# Editing an antibody Fv against Ambispora 1969_t:CDS:1

The starting design was an antibody Fv placed against a mostly helical surface of 1969_t:CDS:1, a protein from Ambispora. All structures and outcomes described here came from computation, and none from experiment.

Target sequence, possibly a single domain: MSHLRPNIQKRPFTENEKRAIISMYLRYGPSWTLIASNLPGRSALMVKNFWYNMDERVRIRVKMSIARLI

Starting design: VH: QVQLQESGPGLVKPSQTLSLTCTVSGYPINNRYVWNWIRQHPGKGLEWIGYILDEERISYNPSLKSRVTISRDTSKNQFSLKLSSVTAADTAVYYCARERLYDRYWGQGTLVTVSS VL: DVVMTQSPLSLPVTLGQPASISCRSSQSVIDIVGFNRLEWFQQRPGQSPRLLIYGGSSRASGVPDRFSGSGSGTDFTLKISRVEAEDVGVYYCYQSLLSPSTFGQGTKLEIK

In silico complex, binder last:
């Protein structure tokens, strides 16, 4: 077991990062590369996984918010 | 160092199509940024025209949607604006711009006059 | 469309004095996670616009700390603590929450 490996790629998203992901999704949709480009140390895959690991009810609320803004 | 430069005809006749190209140097056009067109009317404010992220994700100002097309050619590192059926109301300085959430970078702008 | 209304439209200021520009939106520009989709741009004479403030209150990279933004929802203010000669130009607020994204009319700042 490697206990000396840095865990930077697995660190939890901060609350500010979570809000930024949702805010950018509201404007640009599932543009993971674009969203991640605004989050230092985060990849598109990490952002995509965060979105899909969210409670499905939260995702539905965000998507319904987009429909009301259009 | 990134540079965006608008190019195209400075004078367009009414009813014709306005066609502009933004040439990007120092950074490849990709989907890490959104690529915008904005215009500034003489003596008036700024108006957002639309953006392209990639060929599947393009957004237009509803007021212009029936007349506007934005496209890109990544092999030339360019993206383009076409605005059909122009009138004098389309006279403006046209800007291209690179955008993400926390930064904006604008080209120099190019004046397009629509006149008989 | 969301109407962005700036006040004043013309702002003569004495060098070294503060300046304040108001921006009001016809609808709230705060998103469901509390982010204000409100930016301020500066356009110096003969130049293209430059981002000053994003998120209503955060300074963009390279922007002097004499520039500050405040407000939330529908009412926003740009302040310059001490106006310098290089601050001459037109200032625009901009919302990007609701399509189409819209700009204010601009406020022309000039030295009197």
């Amino acid at each position: 077991m490697s206990h000396l490996r840095p865990n930077i790629q697995k660190r939890p998203f901060t609350e500010n990062e979570k809000r930024a992901i949702i805010s950018m999704y509201l404007r640009y949709g599932p543009s993971w590369t674009l969203i991640a480009s605004n989050l230092p140390g985060r990849s598109a895959l990490m952002v995509k996984n965060f979105w899909y690991n969210m409670d499905e009810r939260v995702r539905i609320r965000v998507k319904m918010s987009i429909a009301r803004l259009i | 160092q990134v540079q965006l430069q608008e190019s195209g005809p400075g004078l367009v006749k009414p009813s014709q199509t306005l066609s502009l190209t933004c040439t990007v140097s120092g950074y490849p056009i990709n989907n890490r940024y959104v690529w915008n067109w904005i215009r500034q009317h003489p003596g008036k404010g700024l108006e957002w025209i639309g953006y392209i992220l990639d060929e599947e994700r393009i957004s237009y100002n509803p007021s212009l949607k029936s007349r506007v097309t934005i496209s890109r050619d990544t092999s030339k590192n360019q993206f383009s604006l076409k605005l059909s059926s122009v009138t004098a109301a389309d006279t403006a300085v046209y800007y291209c711009a690179r955008e993400r959430l926390y930064d904006r970078y604008w080209g120099q702008g190019t004046l397009v006059t629509v006149s008989s | 469309d969301v109407v962005m209304t700036q006040s004043p439209l013309s702002l003569p200021v004495t060098l070294g004095q503060p300046a304040s520009i108001s921006c009001r939106s016809s609808q709230s520009v705060i998103d469901i996670v509390g982010f204000n989709r409100l930016e301020w741009f500066q356009q110096r004479p003969g130049q293209s616009p430059r981002l000053l403030i994003y998120g209503g209150s955060s300074r963009a990279s390279g922007v002097p700390d004499r520039f500050s933004g405040s407000g939330s929802g529908t009412d926003f203010t740009l302040k310059i603590s001490r106006v310098e000669a290089e601050d001459v130009g037109v200032y625009y607020c901009y919302q990007s929450l609701l399509s189409p994204s819209t700009f204010g009319q601009g406020t022309k700042l000039e030295i009197k």

Binder residues are marked HC (heavy chain) or LC (light chain) and numbered sequentially along each chain, not by an antibody scheme. Unmarked residues belong to the target.

The heavy chain covered M24, Y28 and the stretch from S31 to N38. The light chain's first binding loop, CDR-L1, lay over R19, I22, S23 and L26 and reached V62 and S65, while CDR-L3 touched L69. Both chains met at R27, which formed a salt bridge with HC E99 and hydrogen bonds with LC S96.

## Candidate 1

The binder bearing HC Y33->R/L101->F/Y102->P was predicted to stick far worse than the starting design. HC Y33 had only grazed L34, but HC L101 had rested on M24 and hydrogen-bonded through its backbone to N38, which HC Y102 also touched. No reliable binding arrangement emerged. Proline restricts the backbone and may have distorted CDR-H3.

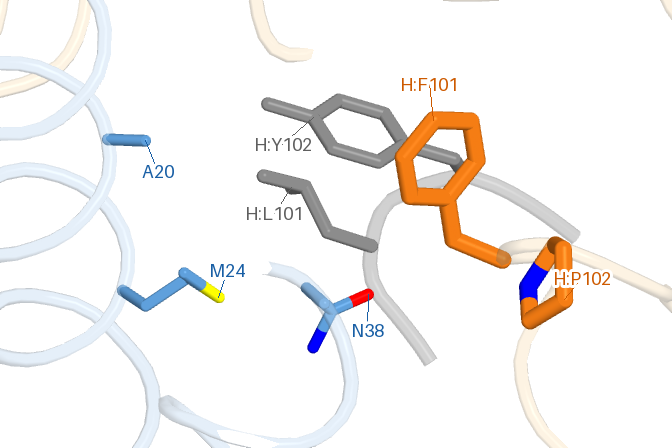
HC L101->F/Y102->P overlaid on the earlier pose, with old side chains gray, new ones orange, and target residues A20, M24 and N38 blue. Here and below, any dashes link polar atoms that lie close in one sampled model; only those that persist from model to model count as bonds in the text.

## Candidate 2

The HC R57->Y/R100->N/LC I32->N change seemed to hurt predicted binding badly. The arginines had hydrogen-bonded to S31 and the S37 backbone, respectively, and LC I32 had nestled among L26, V62 and S65. The candidate could not be placed with confidence, but a polar asparagine plausibly suited that largely greasy patch poorly.

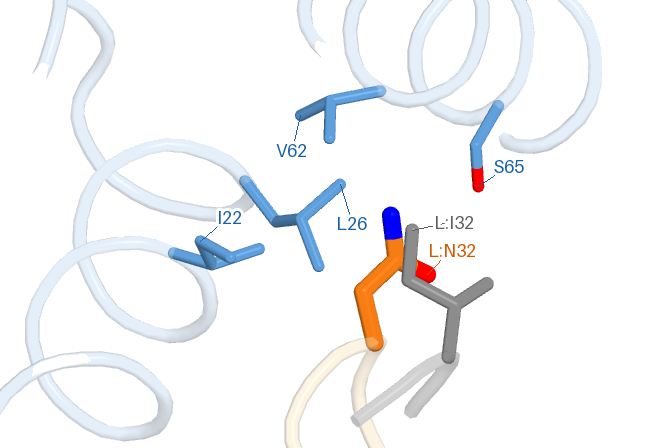
LC I32->N overlaid on the earlier pose, near I22, L26, V62 and S65.

## Candidate 3

The HC N31->S/V34->L/R100->L variant was set against the starting design, and its computed binding was far inferior. HC N31 had touched T33, HC V34 had met Y28 and L34, and HC R100 had engaged S37 and N38. With no dependable structure, crowding near Y28 and loss of the arginine's hydrogen bond remained guesses.

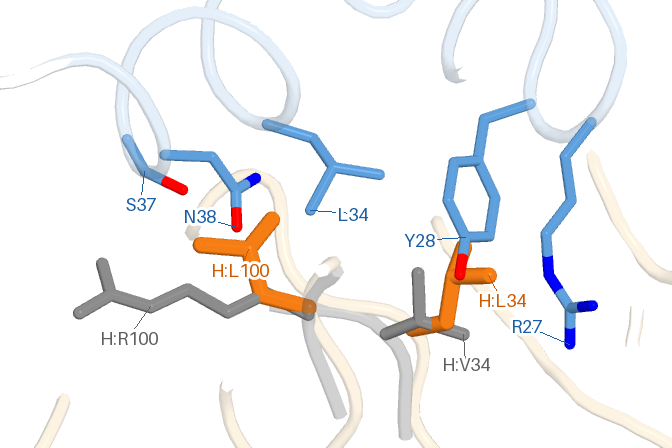
HC V34->L/R100->L overlaid on the earlier pose, near Y28, L34, S37 and N38.

## Candidate 4

HC R32->K/Y51->I/LC D31->E/V33->F on the target: a large predicted impairment. The original heavy-chain residues had contacted S37 and Y28, and both light-chain residues had contacted S23. The new arrangement was uncertain, though two larger side chains may have overfilled the space around S23.

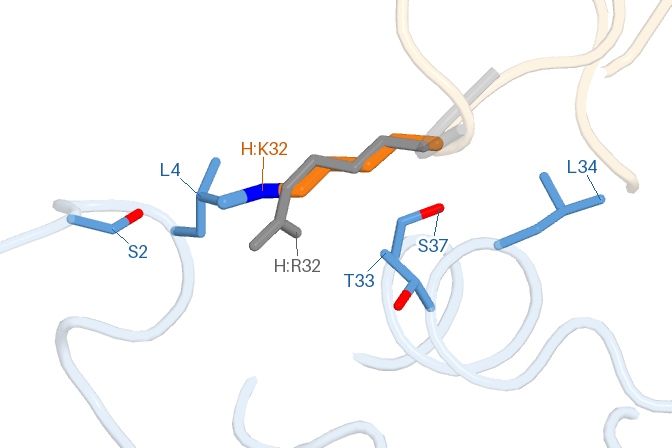
HC R32->K with target residues T33, L34 and S37.

## Candidate 5

With HC L53->V/R100->K/L101->E/LC R37->E, modelled binding appeared greatly diminished. The replaced residues had touched L34, S37, N38, M24, S23 and R27, much of the site. Removing the positive charge of LC R37 from beside R27 looked sensible chemically, but the combination gave no trustworthy complex in which to judge it.

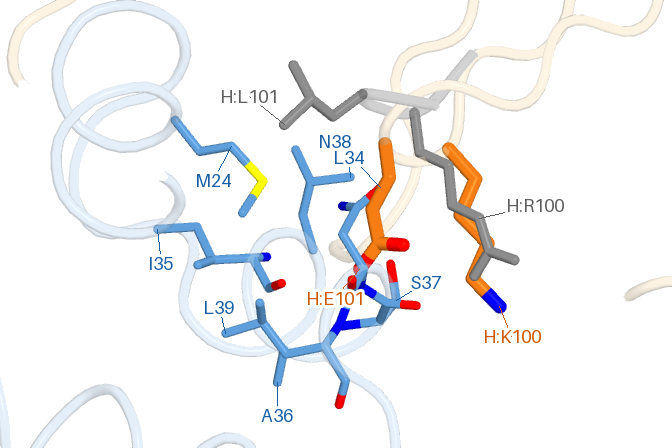
HC R100->K/L101->E overlaid on the earlier pose, near M24, L34, S37 and N38.

## Candidate 6

The binder bearing HC Y33->D/Y102->V was predicted to stick worse than the starting design. HC D33 grazed L34 as the tyrosine had, and HC V102 kept the N38 contact and added a backbone hydrogen bond. However, HC N31 let go of T33 and L34, and HC R32 lost its backbone bond to S37. A residue with little contact, such as HC Y33, may still brace its loop.

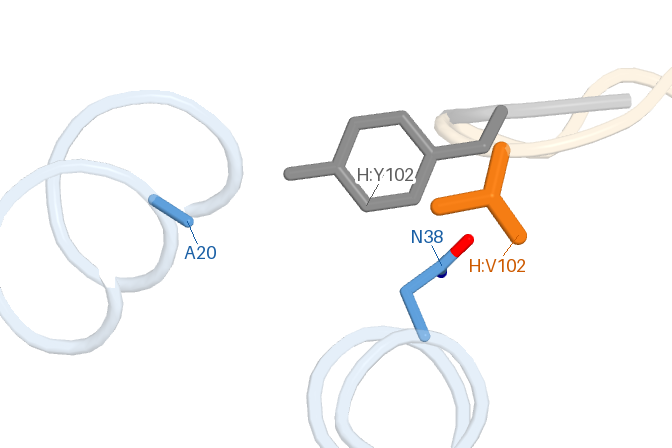
HC Y102->V with target residues A20 and N38.

## Candidate 7

The HC R32->E/L101->E/LC V29->L/S58->N change seemed to hurt predicted binding. Both glutamates preserved their predecessors' contacts, and neither light-chain position touched the target steadily. Although new hydrogen bonds formed to P30 and S37, HC V34 and HC L53 both came away from L34, and that lost hydrophobic contact may have outweighed the gains.

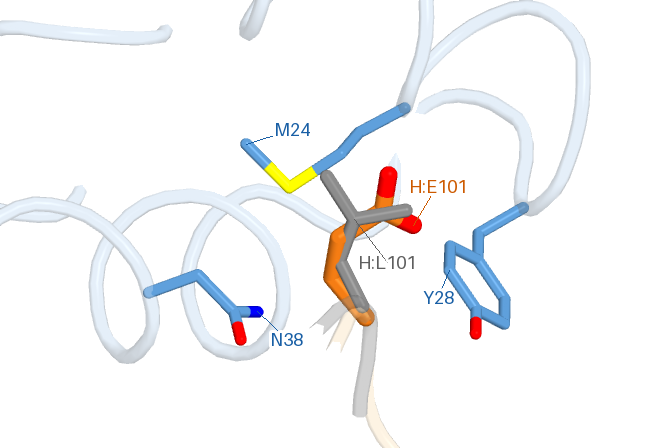
HC L101->E with target residues M24, Y28 and N38.

## Candidate 8

Set against the starting design, HC N31->D/L101->N/LC L98->V had superior computed binding. HC D31 and LC V98 kept the old contacts, while HC N101 stayed on M24 and moved its backbone hydrogen bond from N38 to Y28. Nearby, HC E99 settled against Y28, and HC R100 gained contacts with L34 and S37. A better-seated CDR-H3 may have offset HC R57 leaving S31 and HC V34 leaving L34. All three edits were carried forward.

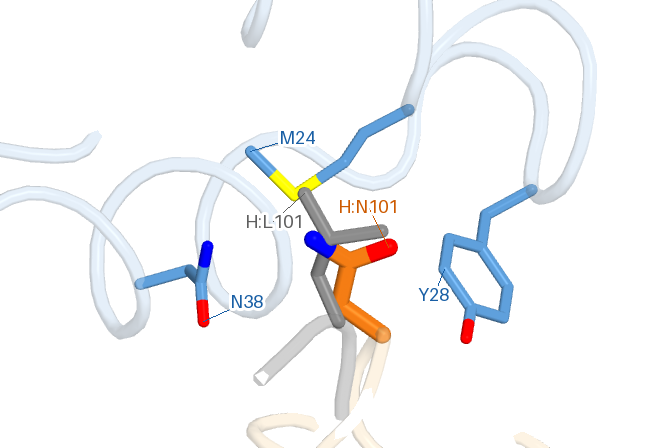
HC L101->N with target residues M24, Y28 and N38.

## Candidate 9

For LC R37->W/Y94->W/L97->F, the prediction was a large impairment relative to the best design so far. There, LC R37 had leaned on R27, LC Y94 had hydrogen-bonded to it, and LC L97 had touched L69. No convincing placement was found, perhaps because three bulkier side chains could not fit.

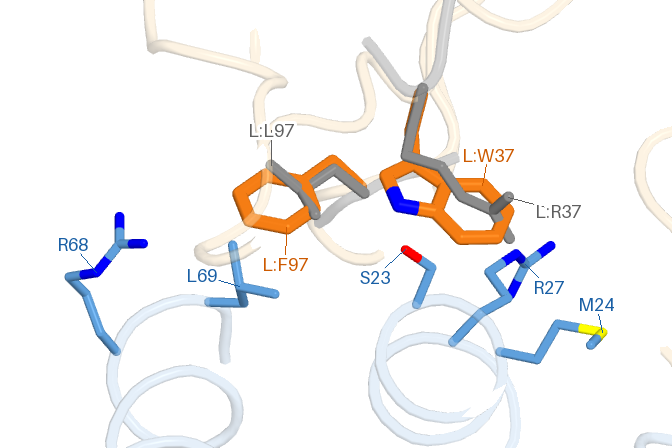
LC R37->W/L97->F with target residues S23, R27 and L69.

## Candidate 10

In the presence of HC D31->N/R32->K, modelled binding appeared essentially unaffected. The restored asparagine still met T33 and L34, and lysine met S37 as arginine had. The hydrogen bonds at both positions used the binder's backbone, which probably explained the tolerance. The candidate was not adopted.

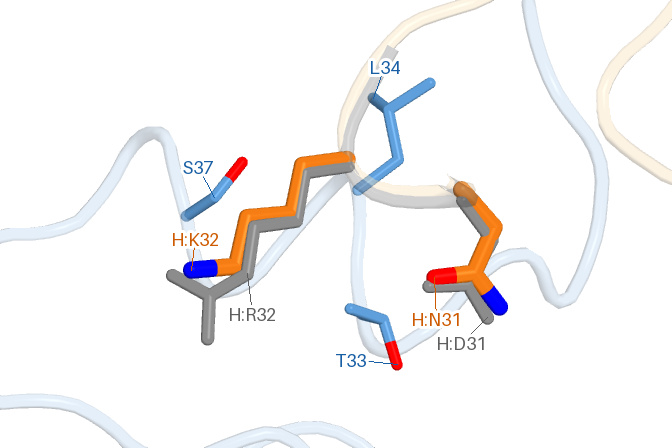
HC D31->N/R32->K with target residues T33, L34 and S37.

## Candidate 11

The binder bearing HC D31->N/R32->K/L53->I/LC P100->I was predicted to stick better than the best design so far. HC I53 added Y28 to the leucine's contacts with S31 and L34, and LC I100 reached I70, where proline had made no steady contact. HC K32 traded its S37 hydrogen bond for contact with T33, LC V98 gained a backbone bond to R27, and HC N101 left M24.

Because the first two edits had been neutral in candidate 10, the gain probably came from one or both isoleucines extending the hydrophobic contact. All four edits were carried forward.

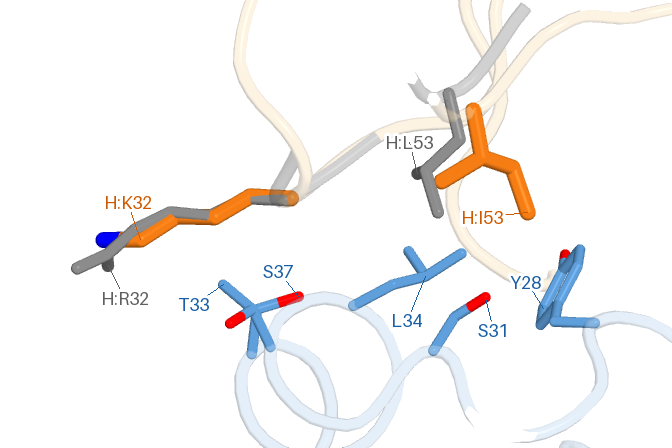
HC R32->K/L53->I with target residues Y28, S31, T33, L34 and S37.

## Candidate 12

The HC R57->D/LC S101->R change seemed to hurt predicted binding severely. HC R57 had rested on P30, and LC S101 had hydrogen-bonded to R27. The new contacts could not be established, but a long, positive side chain beside R27 could have caused both crowding and repulsion.

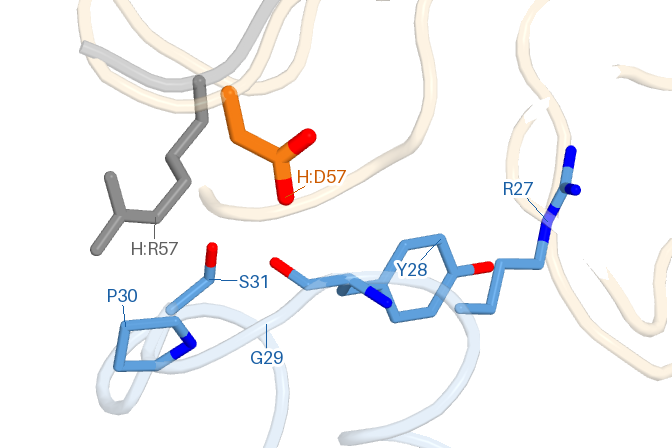
HC R57->D overlaid on the earlier pose, near Y28, P30 and S31.

## Candidate 13

The HC K32->M/R57->G/R100->E variant was compared with the best design so far, and its computed binding was inferior. Methionine kept S37 but lost T33, glycine gave up P30, and glutamate held none of the arginine's contacts with L34, S37 and N38. The flanking HC E99 and HC N101 each lost a contact with Y28, suggesting that CDR-H3 had loosened.

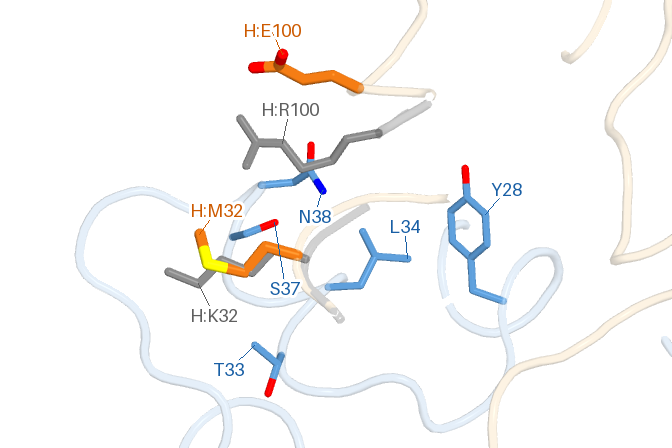
HC K32->M/R100->E with target residues Y28, T33, L34, S37 and N38.

## Candidate 14

HC V34->A/LC L97->V on the target: a predicted improvement. The smaller side chains still touched Y28 and L69, respectively. Around them, HC Y51 closed onto R27, HC N101 regained M24, LC Q27 reached L69, and the positive HC R104 no longer lay close to R27. Trimming may have let the surfaces settle together, though neither edit was tested alone. Both were carried forward.

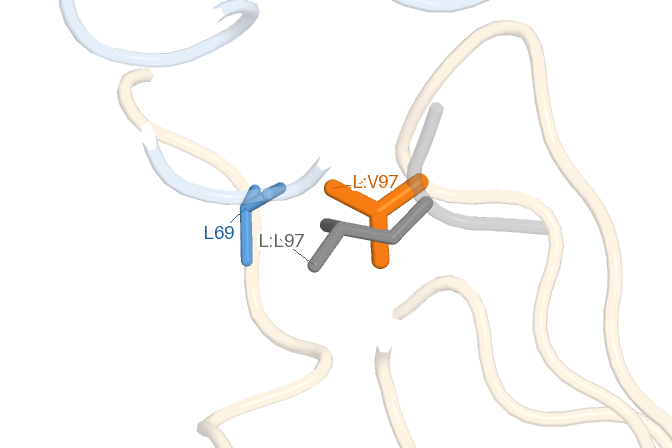
LC L97->V with target residue L69.

## Candidate 15

With HC K32->E/LC D31->N/R37->Q, modelled binding appeared about unchanged. HC E32 kept S37 but lost T33, LC N31 preserved the contacts with S23 and L26, and LC Q37 merely brushed S23, to which arginine had hydrogen-bonded. None of the three original charges seemed essential. The edits were not kept.

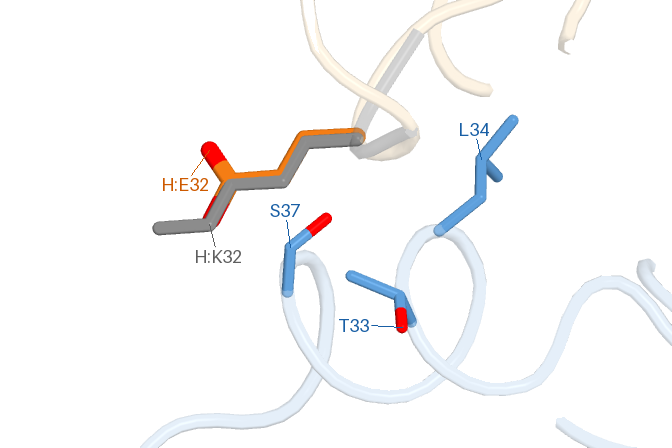
HC K32->E with target residues T33, L34 and S37.

## Candidate 16

The binder bearing HC Y51->F/LC F35->L was predicted to stick about as well as the best design so far. Lacking the hydroxyl, HC F51 lost the hydrogen bond to the R27 backbone. LC L35 only skimmed R19 and S23, whereas phenylalanine had covered both and A20. The thinner contacts did not explain the even result, and the edits were left behind.

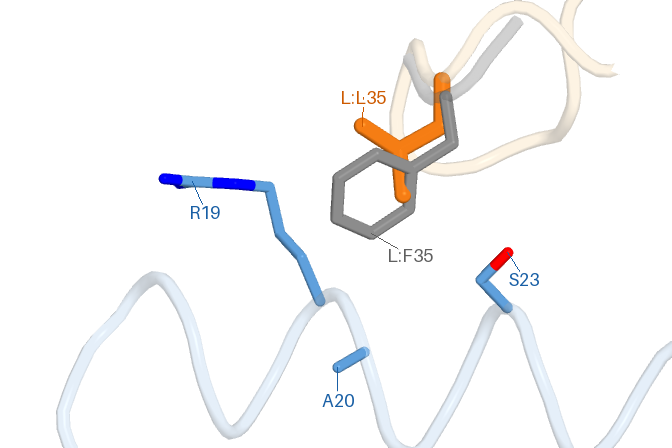
LC F35->L with target residues R19, A20 and S23.

## Candidate 17

The HC N101->T/LC F35->W/S101->L change seemed to hurt predicted binding. Threonine preserved the contacts with M24 and Y28, but tryptophan lost R19 and A20, keeping only S23. LC L101 lay against R27 without the serine's hydrogen bond, and LC Y94 lost its bond to R27 too. Depriving that charged group of two polar partners was a plausible cost.

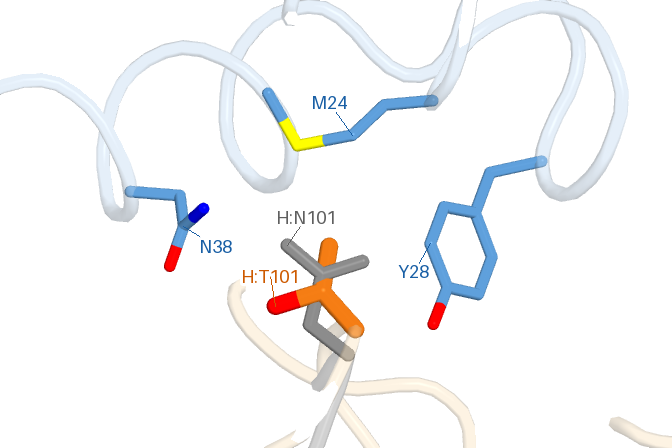
HC N101->T with target residues M24, Y28 and N38.

## Candidate 18

Set against the best design so far, HC R100->L/LC V97->D had far inferior computed binding. No credible complex resulted. Leucine could not have reproduced the arginine's side-chain hydrogen bond to S37, and aspartate put a charge where valine had met the hydrophobic L69. Either edit, or both, could have been responsible.

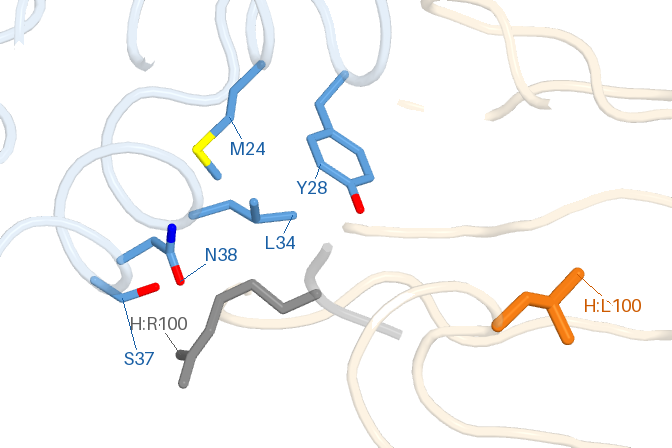
HC R100->L overlaid on the earlier pose, near L34, S37 and N38.

## The final design and what the target favored

Candidate 14 was the overall best, with predicted binding far better than the start and a confidently modelled interface. It carried HC R32->K/V34->A/L53->I/L101->N and LC L97->V/L98->V/P100->I, with HC N31 back as it began.

Final design: VH: QVQLQESGPGLVKPSQTLSLTCTVSGYPINNKYAWNWIRQHPGKGLEWIGYIIDEERISYNPSLKSRVTISRDTSKNQFSLKLSSVTAADTAVYYCARERNYDRYWGQGTLVTVSS VL: DVVMTQSPLSLPVTLGQPASISCRSSQSVIDIVGFNRLEWFQQRPGQSPRLLIYGGSSRASGVPDRFSGSGSGTDFTLKISRVEAEDVGVYYCYQSVVSISTFGQGTKLEIK

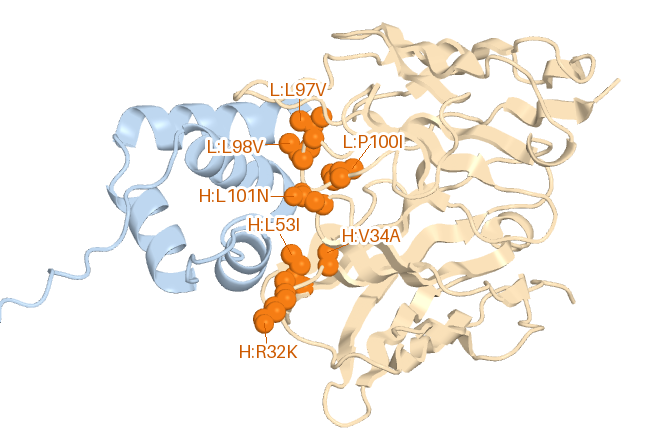
The whole final complex, with the target pale blue, the binder pale orange and side chains that differ from the start as orange spheres.

The predictions favored a polar surround for R27, made of the acidic HC E99, the hydroxyls of LC Y94 and LC S101, and the backbone of LC V98. Around Y28, M24 and L34, they favored a small HC A34, a branched hydrophobic HC I53 and a compact, polar HC N101. HC R100 spanned L34, S37 and N38, and every candidate that replaced it fared worse, though always alongside other edits.

On the hydrophobic patch of V62, I66, L69 and I70, the preferred partners were modest aliphatic side chains: LC I32, LC V97, LC V98 and LC I100. There was more latitude at HC positions 31 and 32 and in several light-chain contacts with S23.

Since edits always came in groups, these preferences remained inferences. On that footing, the predictions favored keeping HC R100 and avoiding proline at HC position 102, extra bulk at HC position 34, polar or charged groups against the hydrophobic patch, and large side chains in place of the hydroxyl partners of R27.